Biochemist: What surface of the target does the binder cover?

Structural biologist: The target is a bacterial protein with a phosphotyrosine protein phosphatase I domain. The binder, a nanobody, lies across two helices and neighbouring loops, where charged side chains surround a hydrophobic patch. The structures and binding effects here are all computed, and none is measured.

Biochemist: Here are the sequences, each numbered consecutively, without antibody numbering.

Target: MKRKFLFVCSQNKWRSPTAEQIFSERTDIDVSSAGTNNDAENPLDTEQVEWADVIVAMERQHRTKIQQRFKTAINGKKIVVLGIPDNYRFMDSDLIRLLKEKMRRHFPN

Starting binder: QVQLVETGGGLVQAGGSLRLSCATSGFPFGYAAFGWYRQAPGKERELVASITSDGSTNYADSVKGRFTISRDNAKNTISLEMNSLKPDDTAVYYCNIERPRGGPPENWGQGTQVTVSS

This is the structural model for those sequences.
């Protein structure tokens, strides 16, 4: 029923958990976050890729890794790349502003 | 810069009360979830209480019914009301920003010492 958004960075330590935290206040979507690295806080797996309606990568390299490792599970899903570099800590004000700005057109309204 | 500053600790007799405060800055307070942690000498830091952005609370079994966490979105502060204090509550108390999936918080301040004498 609700569209499911999965936010992805490398470590799931700063960028993707910030996105999950701030967008979980929305009542019109379900959100989650994961990391592409095996030692991430929540490592990305096939079940999470299948769960998502929209995968939101912080950088192009994350999209590349997802496409290579989860080719079948992606099943033609759109992967959005925000272009947010690894310069931000968890809940950084500038990161939050960028996430809100770049995600505005991707949310159901 | 994310900053959290703890105040309100002190020396109190068993059965007494204290109110801790955590002043925050450098991030949009209303989005965040918070926890109070404590660390006694020779022990690991443990979560004592947490509060979500919408105000839902959770408590460690050892403090349920005695401690109350609250948040003030107008002042960007988190409080821990501690009642019926016991010597075992003696520790340095810290607040921090909680992560949506757990994992260790990163923004540790100096903490505030609570000492409960018998």
């Amino acid at each position: 029923m609700k569209r499911k958004f999965l936010f992805v960075c490398s470590q799931n330590k700063w960028r993707s958990p910030t996105a999950e935290q701030i967008f979980s206040e929305r009542t019109d979507i379900d959100v989650s976050s994961a990391g592409t690295n095996n030692d991430a806080e929540n490592p990305l797996d096939t079940e999470q890729v299948e769960w998502a309606d929209v995968i939101v990568a912080m950088e192009r390299q994350h999209r590349t890794k997802i496409q290579q490792r989860f080719k079948t599970a992606i099943n033609g899903k759109k992967i959005v790349v925000l272009g947010i570099p690894d310069n931000y800590r968890f809940m950084d004000s500038d990161l939050i502003r960028l996430l809100k700005e770049k995600m505005r057109r991707h949310f159901p309204n | 810069q994310v900053q959290l500053v703890e105040t309100g600790g002190g020396l109190v007799q068993a059965g007494g009360s204290l109110r801790l405060s955590c002043a925050t800055s450098g991030f949009p307070f209303g989005y965040a979830a918070f926890g109070w942690y404590r660390q006694a000498p020779g022990k690991e830091r443990e979560l004592v209480a947490s509060i979500t952005s919408d105000g839902s609370t959770n408590y460690a079994d050892s403090v349920k019914g005695r401690f109350t966490i609250s948040r003030d979105n107008a002042k960007n502060t988190i409080s821990l009301e501690m009642n019926s204090l016991k010597p075992d509550d003696t520790a340095v108390y810290y607040c921090n920003i909680e992560r949506p999936r757990g994992g260790p918080p990163e923004n540790w301040g100096q903490g505030t010492q609570v000492t409960v004498s018998s």

One mutant has serine in place of Gly30 and leucine in place of Phe34 in the binder's CDR1 loop, plus histidine in place of Arg101 in CDR3. What do the originals touch?

Structural biologist: Gly30 grazes target Glu25, and Phe34 has no lasting contact. Arg101 forms a salt bridge with target Glu20, hydrogen-bonds to Ser32 and rests against Asn42. Predicted affinity decreases sharply. No reliable binding arrangement emerges, and this mutant cannot show which swap is responsible.

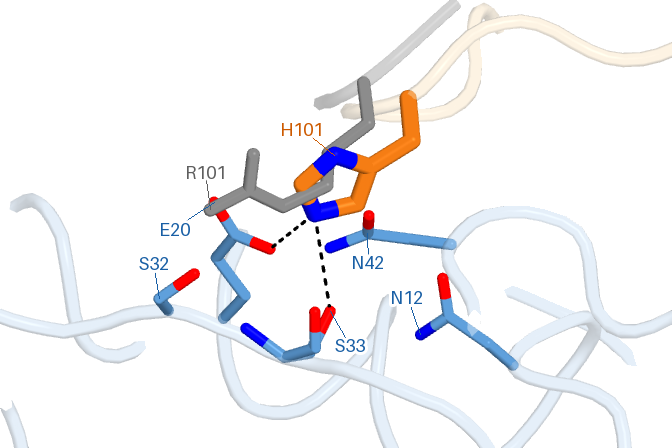
Histidine in place of Arg101 near target Glu20, Ser32 and Asn42, with the old side chain gray, the new one orange and target residues blue. Dashes in these pictures mark polar contacts in a single prediction; a bond that most other predictions lack is treated as absent in the text.

Biochemist: What about glutamine in place of Arg99 in CDR3?

Structural biologist: Arg99 lies against target Lys13 and Phe90 and hydrogen-bonds to the Lys13 backbone. The mutant is a much poorer predicted binder, with no dependable placement. Glutamine probably lacks the reach or charge needed here.

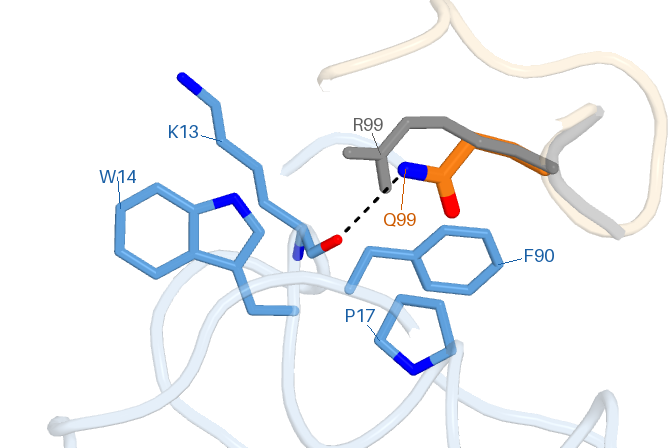
Glutamine in place of Arg99, with target Lys13 and Phe90.

Biochemist: And isoleucine in place of its neighbour Pro100?

Structural biologist: Pro100 nestles against target Pro17, Glu20 and Phe90. The swap is predicted to destabilize the complex greatly, leaving the docking uncertain. Isoleucine is also hydrophobic, so proline's compact ring and backbone restraint may be what matter.

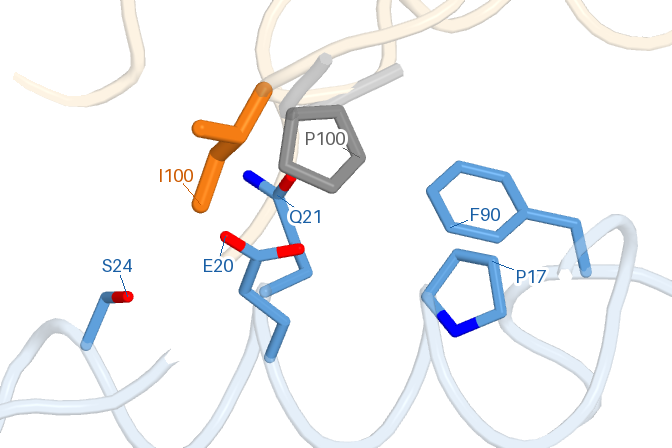
Isoleucine in place of Pro100, with target Pro17, Glu20 and Phe90.

Biochemist: How does glutamine in place of Glu106 fare?

Structural biologist: This CDR3 glutamate makes salt bridges with target Lys13 and Arg89 and a hydrogen bond with Trp14. Predicted affinity decreases steeply, and the binder cannot be placed reliably. Glutamine keeps the size, which points to the negative charge as important.

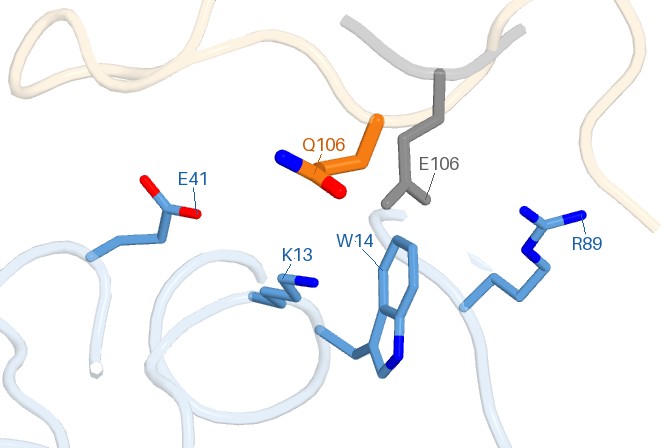
Glutamine in place of Glu106, with target Lys13, Trp14 and Arg89.

Biochemist: What does histidine in place of Arg101 do alone?

Structural biologist: It removes the arginine that pairs with target Glu20. Predicted affinity is essentially unchanged. Histidine hydrogen-bonds to Glu20 and the target's Ser33 backbone and sits against Glu20 and Asn42, apparently compensating. The earlier triple mutant's loss therefore probably involves its CDR1 swaps. The starting binder remains the best design so far.

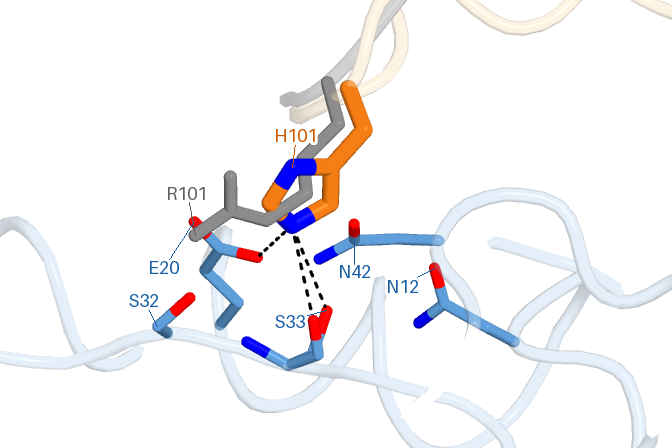
Histidine in place of Arg101, with target Glu20, Ser33 and Asn42.

Biochemist: In CDR1, take aspartate in place of Phe27, isoleucine in place of Pro28 and threonine in place of Ala32.

Structural biologist: Phe27 brushes target Met91 and Ser93, Pro28 rests on Ser93 and Ile96, and Ala32 skims Gln21 and Met91. This is a far poorer predicted binder, without a credible docking. A charge beside hydrophobic Met91 could be costly, but the swaps cannot be separated.

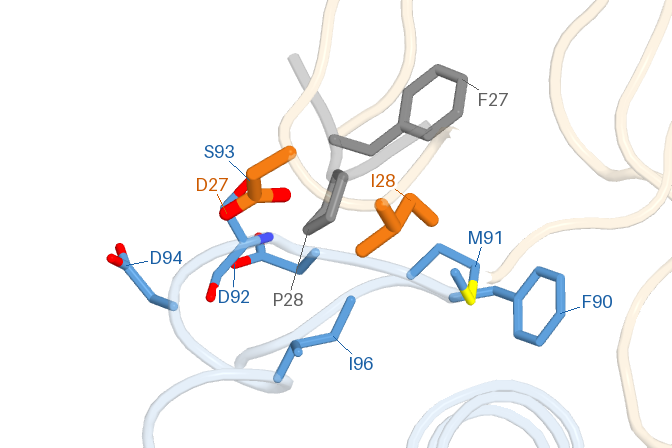
Isoleucine in place of Pro28 and aspartate in place of Phe27, overlaid on the earlier design's pose near target Met91, Ser93 and Ile96.

Biochemist: How about leucine in place of Gly30, aspartate in place of Tyr31 and lysine in place of Glu98?

Structural biologist: Gly30 hardly reaches target Glu25, and Glu98 in CDR3 only brushes Gln21 and Phe90. Tyr31 covers target Ile22 and Glu25 and hydrogen-bonds to Lys100 and, through its backbone, Gln21. Together the swaps are predicted to destabilize the complex severely, and no clear arrangement results. Trading the ring for an acid beside Glu25 is one plausible cause.

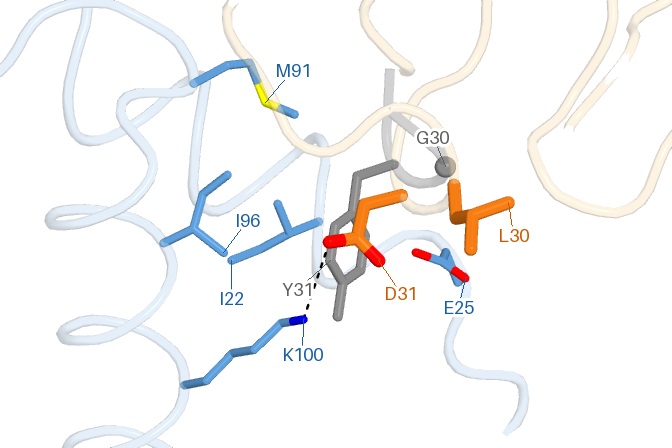
Aspartate in place of Tyr31 and leucine in place of Gly30, with target Ile22, Glu25 and Lys100.

Biochemist: And just valine in place of Glu98?

Structural biologist: Glu98 has only those faint contacts with target Gln21 and Phe90. Predicted affinity decreases greatly, and the placement becomes unreliable. The contacts don't explain it, though the glutamate may help shape CDR3.

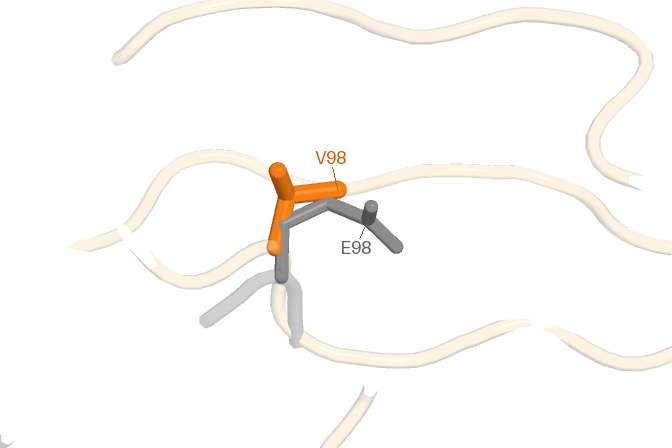
Valine in place of Glu98, with no target residue close enough to draw.

Biochemist: What happens with tyrosine in place of Glu106?

Structural biologist: That exchanges the acid facing target Lys13, Trp14 and Arg89 for an aromatic ring. The result is a much poorer predicted binder with no settled position. Like glutamine, tyrosine can hydrogen-bond but cannot form salt bridges, again suggesting that charge matters.

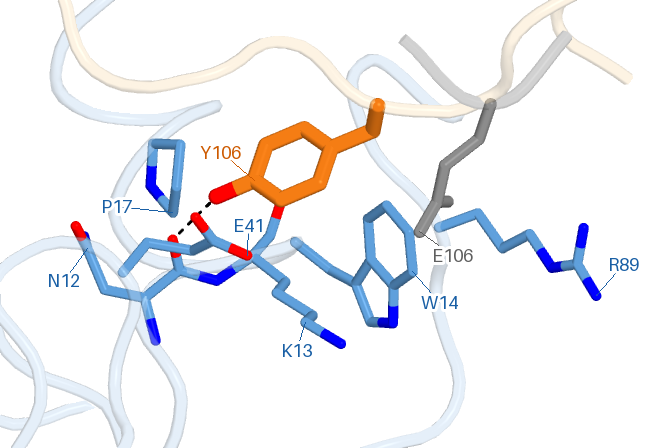
Tyrosine in place of Glu106, with target Lys13, Trp14 and Arg89.

Biochemist: Asparagine in place of Gly26?

Structural biologist: This CDR1 glycine just reaches target Ser93. The swap is predicted to destabilize the complex strongly, and the docking is uncertain. So faint a contact explains little, but the loop may need glycine's backbone freedom.

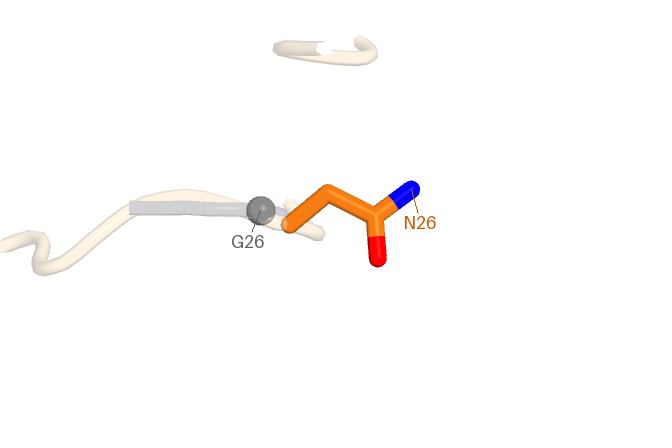
Asparagine in place of Gly26, with no target residue close enough to draw.

Biochemist: And asparagine in place of Gly30?

Structural biologist: Gly30 has only its glancing contact with target Glu25. Predicted affinity clearly decreases, again without a trustworthy placement. Glycine may suit this bend, which would also fit the mutants carrying serine or leucine here.

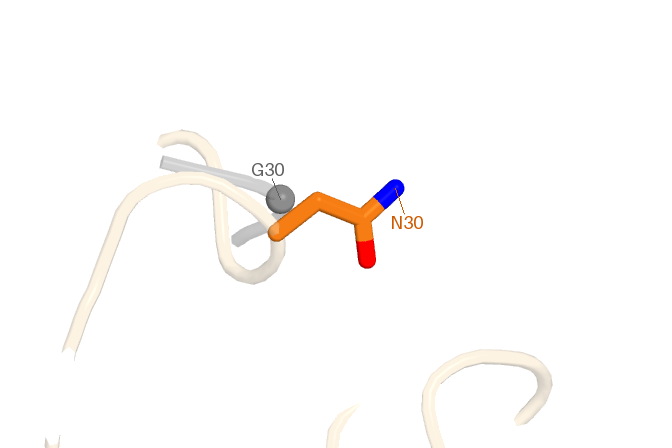
Asparagine in place of Gly30, with no target residue close enough to draw.

Biochemist: What about glycine in place of Pro28?

Structural biologist: The proline ring leans on target Ser93 and Ile96. This mutant is a far better predicted binder and becomes the best design so far. Gly28 makes a backbone-to-backbone hydrogen bond with target Met91, and Gly26 makes another with Ser93. Binder Ile97 gains contact with Met91 and Arg99 a salt bridge with target Glu41, while Pro100 leaves Pro17 and Glu20. Unlike proline, glycine has a backbone NH to donate, and its small size and flexibility probably let CDR1 settle closer.

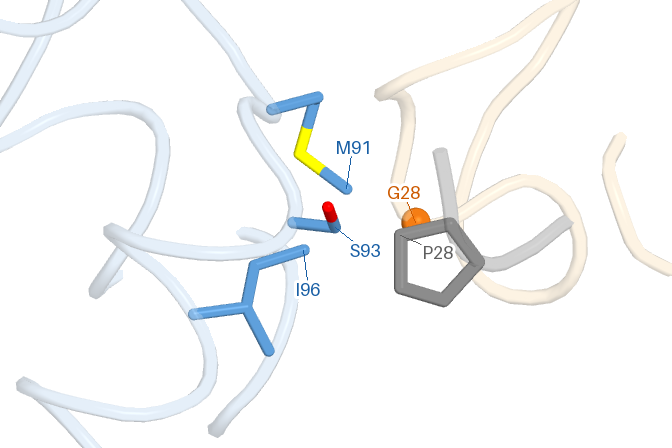
Glycine in place of Pro28, with target Met91, Ser93 and Ile96.

Biochemist: On that background, what does arginine in place of Gly103 do?

Structural biologist: Gly103, in CDR3, has no persistent target contact. Predicted affinity clearly increases, making this the best design so far. Arg103 lies along target Glu41, forms a salt bridge with it, and hydrogen-bonds to the side chain and backbone of Asn12, although Arg101 loses contact with target Asn42. The long side chain seems to reach polar partners that glycine cannot.

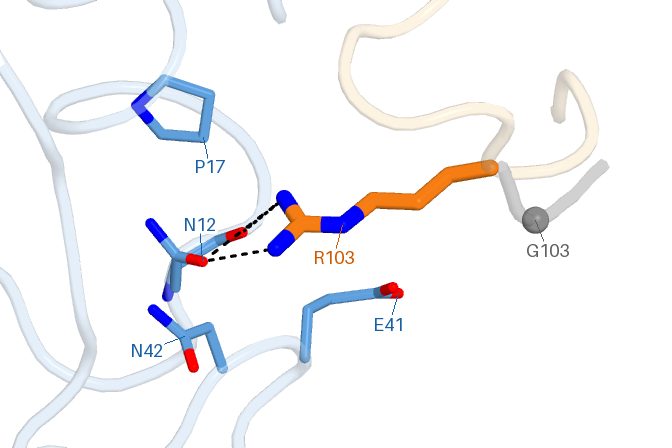
Arginine in place of Gly103, with target Asn12, Glu41 and Asn42.

Biochemist: Then lysine in place of Ala33?

Structural biologist: Ala33, in CDR1, makes no regular contact with the target. The mutant is a poorer predicted binder. Lysine merely grazes target Gln21, and Arg103 loses its bond to the Asn12 backbone, so the added bulk may disturb the loops for little return.

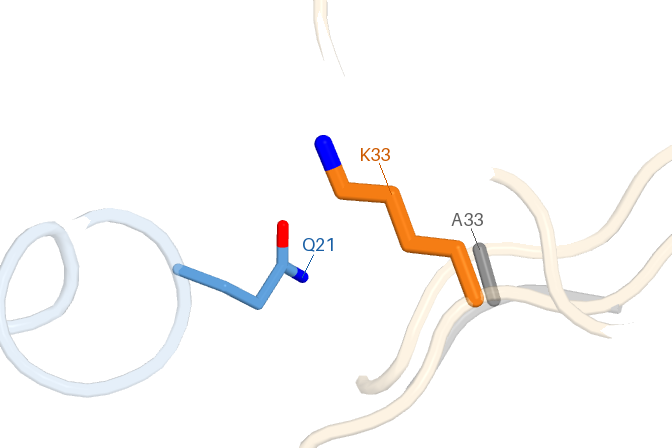
Lysine in place of Ala33, with target Gln21.

Biochemist: Consider aspartate in place of Arg101, tyrosine in place of Arg103 and lysine in place of Glu106.

Structural biologist: Arg101 bonds to target Glu20 and Ser32, and Arg103 to Asn12 and Glu41. Glu106 pairs with target Lys13 while lying near like-charged Glu41. Predicted affinity decreases drastically, with no convincing arrangement. Two reversed charges would face like charges on the target, a likely penalty, though no swap is isolated.

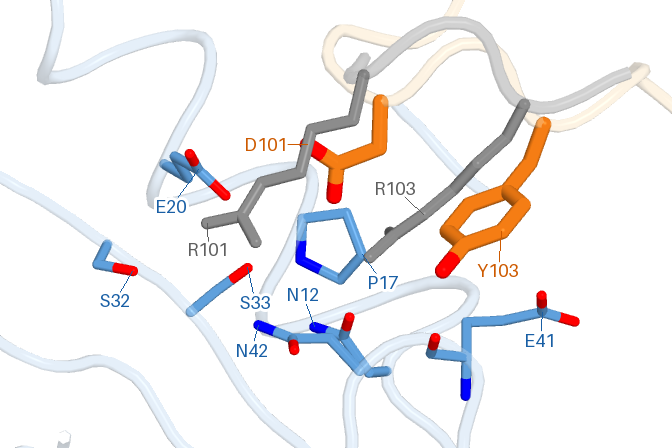
Tyrosine in place of Arg103 and aspartate in place of Arg101, with target Asn12, Glu20 and Glu41.

Biochemist: In CDR2, what about glutamate in place of Asp54?

Structural biologist: Asp54 has no stable target contact. Predicted affinity stays about level, and the swap is not kept. Glutamate finds no partner either, as expected for a conservative change off the interface.

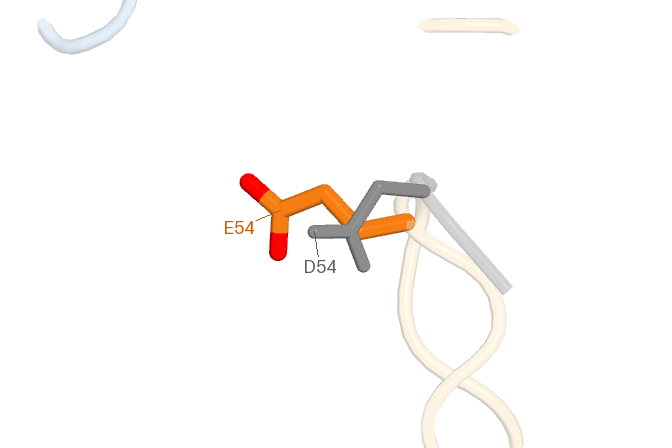
Glutamate in place of Asp54, with no target residue close enough to draw.

Biochemist: And serine in place of Tyr31, arginine in place of Ser53 and glutamate in place of Pro100?

Structural biologist: Tyr31 now covers target Ile22, Glu25, Met91 and Ile96, besides bonding to Gln21 and Lys100. Ser53 in CDR2 skims Glu25, and Pro100 rests on Phe90. The combination is predicted to destabilize the complex greatly, and the binder shifts. Ser31 bonds to target Gln21 and Glu25, Arg53 to Gln21, Ser24 and, by a salt bridge, Glu25, while Glu100 hardly reaches Glu41. Binder Arg99 loses its salt bridge, and framework Val2 leaves target Arg89 and Asp92. The new polar contacts apparently cannot replace the lost hydrophobic packing.

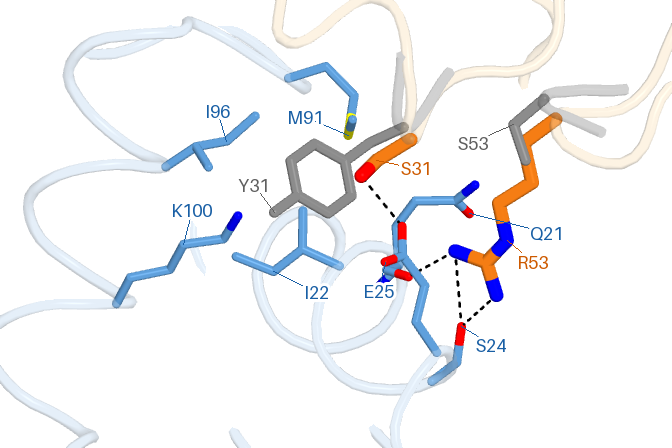
Serine in place of Tyr31 and arginine in place of Ser53, with target Gln21, Ile22, Ser24 and Glu25.

Biochemist: Methionine in place of Phe34?

Structural biologist: Phe34 has no lasting target contact. The mutant is a much poorer predicted binder. Methionine has no such contact either, but Val2 leaves target Arg89 and Asp92 and Tyr31 leaves Met91, despite new hydrogen bonds from binder Phe27, Arg99 and Glu106. The ring may support the loops from within, consistent with the earlier leucine-containing mutant.

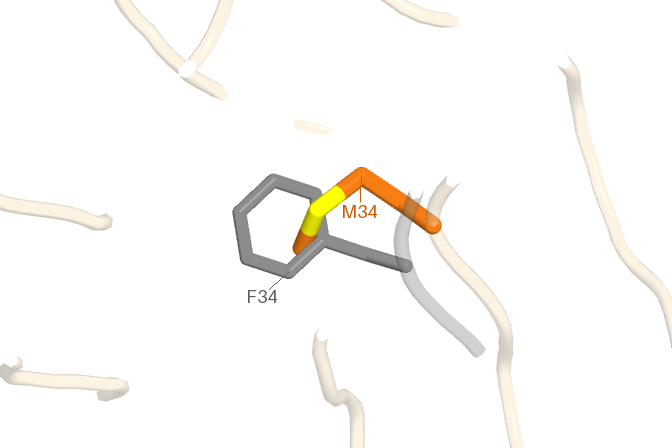
Methionine in place of Phe34, with no target residue close enough to draw.

Biochemist: What about tyrosine in place of Phe27, histidine in place of Arg101 and threonine in place of Asn107?

Structural biologist: Phe27 sits against target Met91, Arg101 bonds to Glu20 and Ser32, and Asn107 in CDR3 brushes Arg89. Predicted affinity clearly increases, giving a new best design so far. Tyr27 keeps the Met91 contact, His101 hydrogen-bonds to Glu20, and Thr107 has no steady partner. Binder Glu106 regains its bond to Trp14, while Arg103 loses its salt bridge. These contacts don't readily explain the gain, and no single swap can be credited.

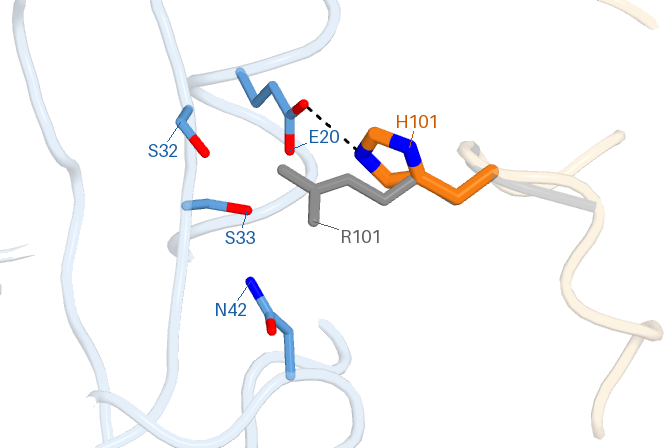
Histidine in place of Arg101, with target Glu20, Ser32 and Asn42.

Biochemist: Which design is best overall?

Structural biologist: That one, carrying Tyr27, Gly28, His101, Arg103 and Thr107. It is a far better predicted binder than the start, with a confidently modelled interface.

Final binder: QVQLVETGGGLVQAGGSLRLSCATSGYGFGYAAFGWYRQAPGKERELVASITSDGSTNYADSVKGRFTISRDNAKNTISLEMNSLKPDDTAVYYCNIERPHGRPPETWGQGTQVTVSS

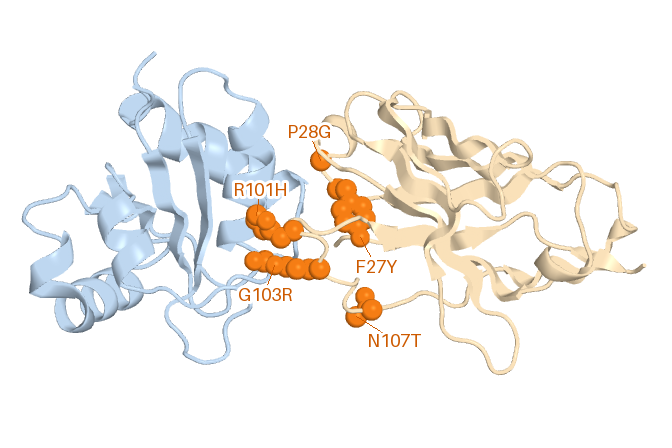
The final complex, with the target pale blue, the binder pale orange and side chains that differ from the start as orange spheres.

Biochemist: So what does this target want from a binder?

Structural biologist: The predictions favor a CDR1 whose backbone pairs with target Met91 and Ser93, through glycines at binder positions 28 and 26. They favor hydrophobic cover too: an aromatic ring at 27 on Met91, Tyr31 across Ile22, Met91 and Ile96, and Ile97 and Pro100 on Phe90, with framework Val2 against Arg89 and Asp92.

In CDR3, they favor arginines at 99 and 103 toward target Glu41 and Asn12, histidine or arginine at 101 facing Glu20, and glutamate at 106 for Lys13 and Trp14.

They disfavor neutralizing or reversing the charge at 106, trading packing for polar contacts, and enlarging Gly26, Gly30 or Ala33. Binder Phe34 and Glu98 also seem best kept, although they make little or no contact with the target.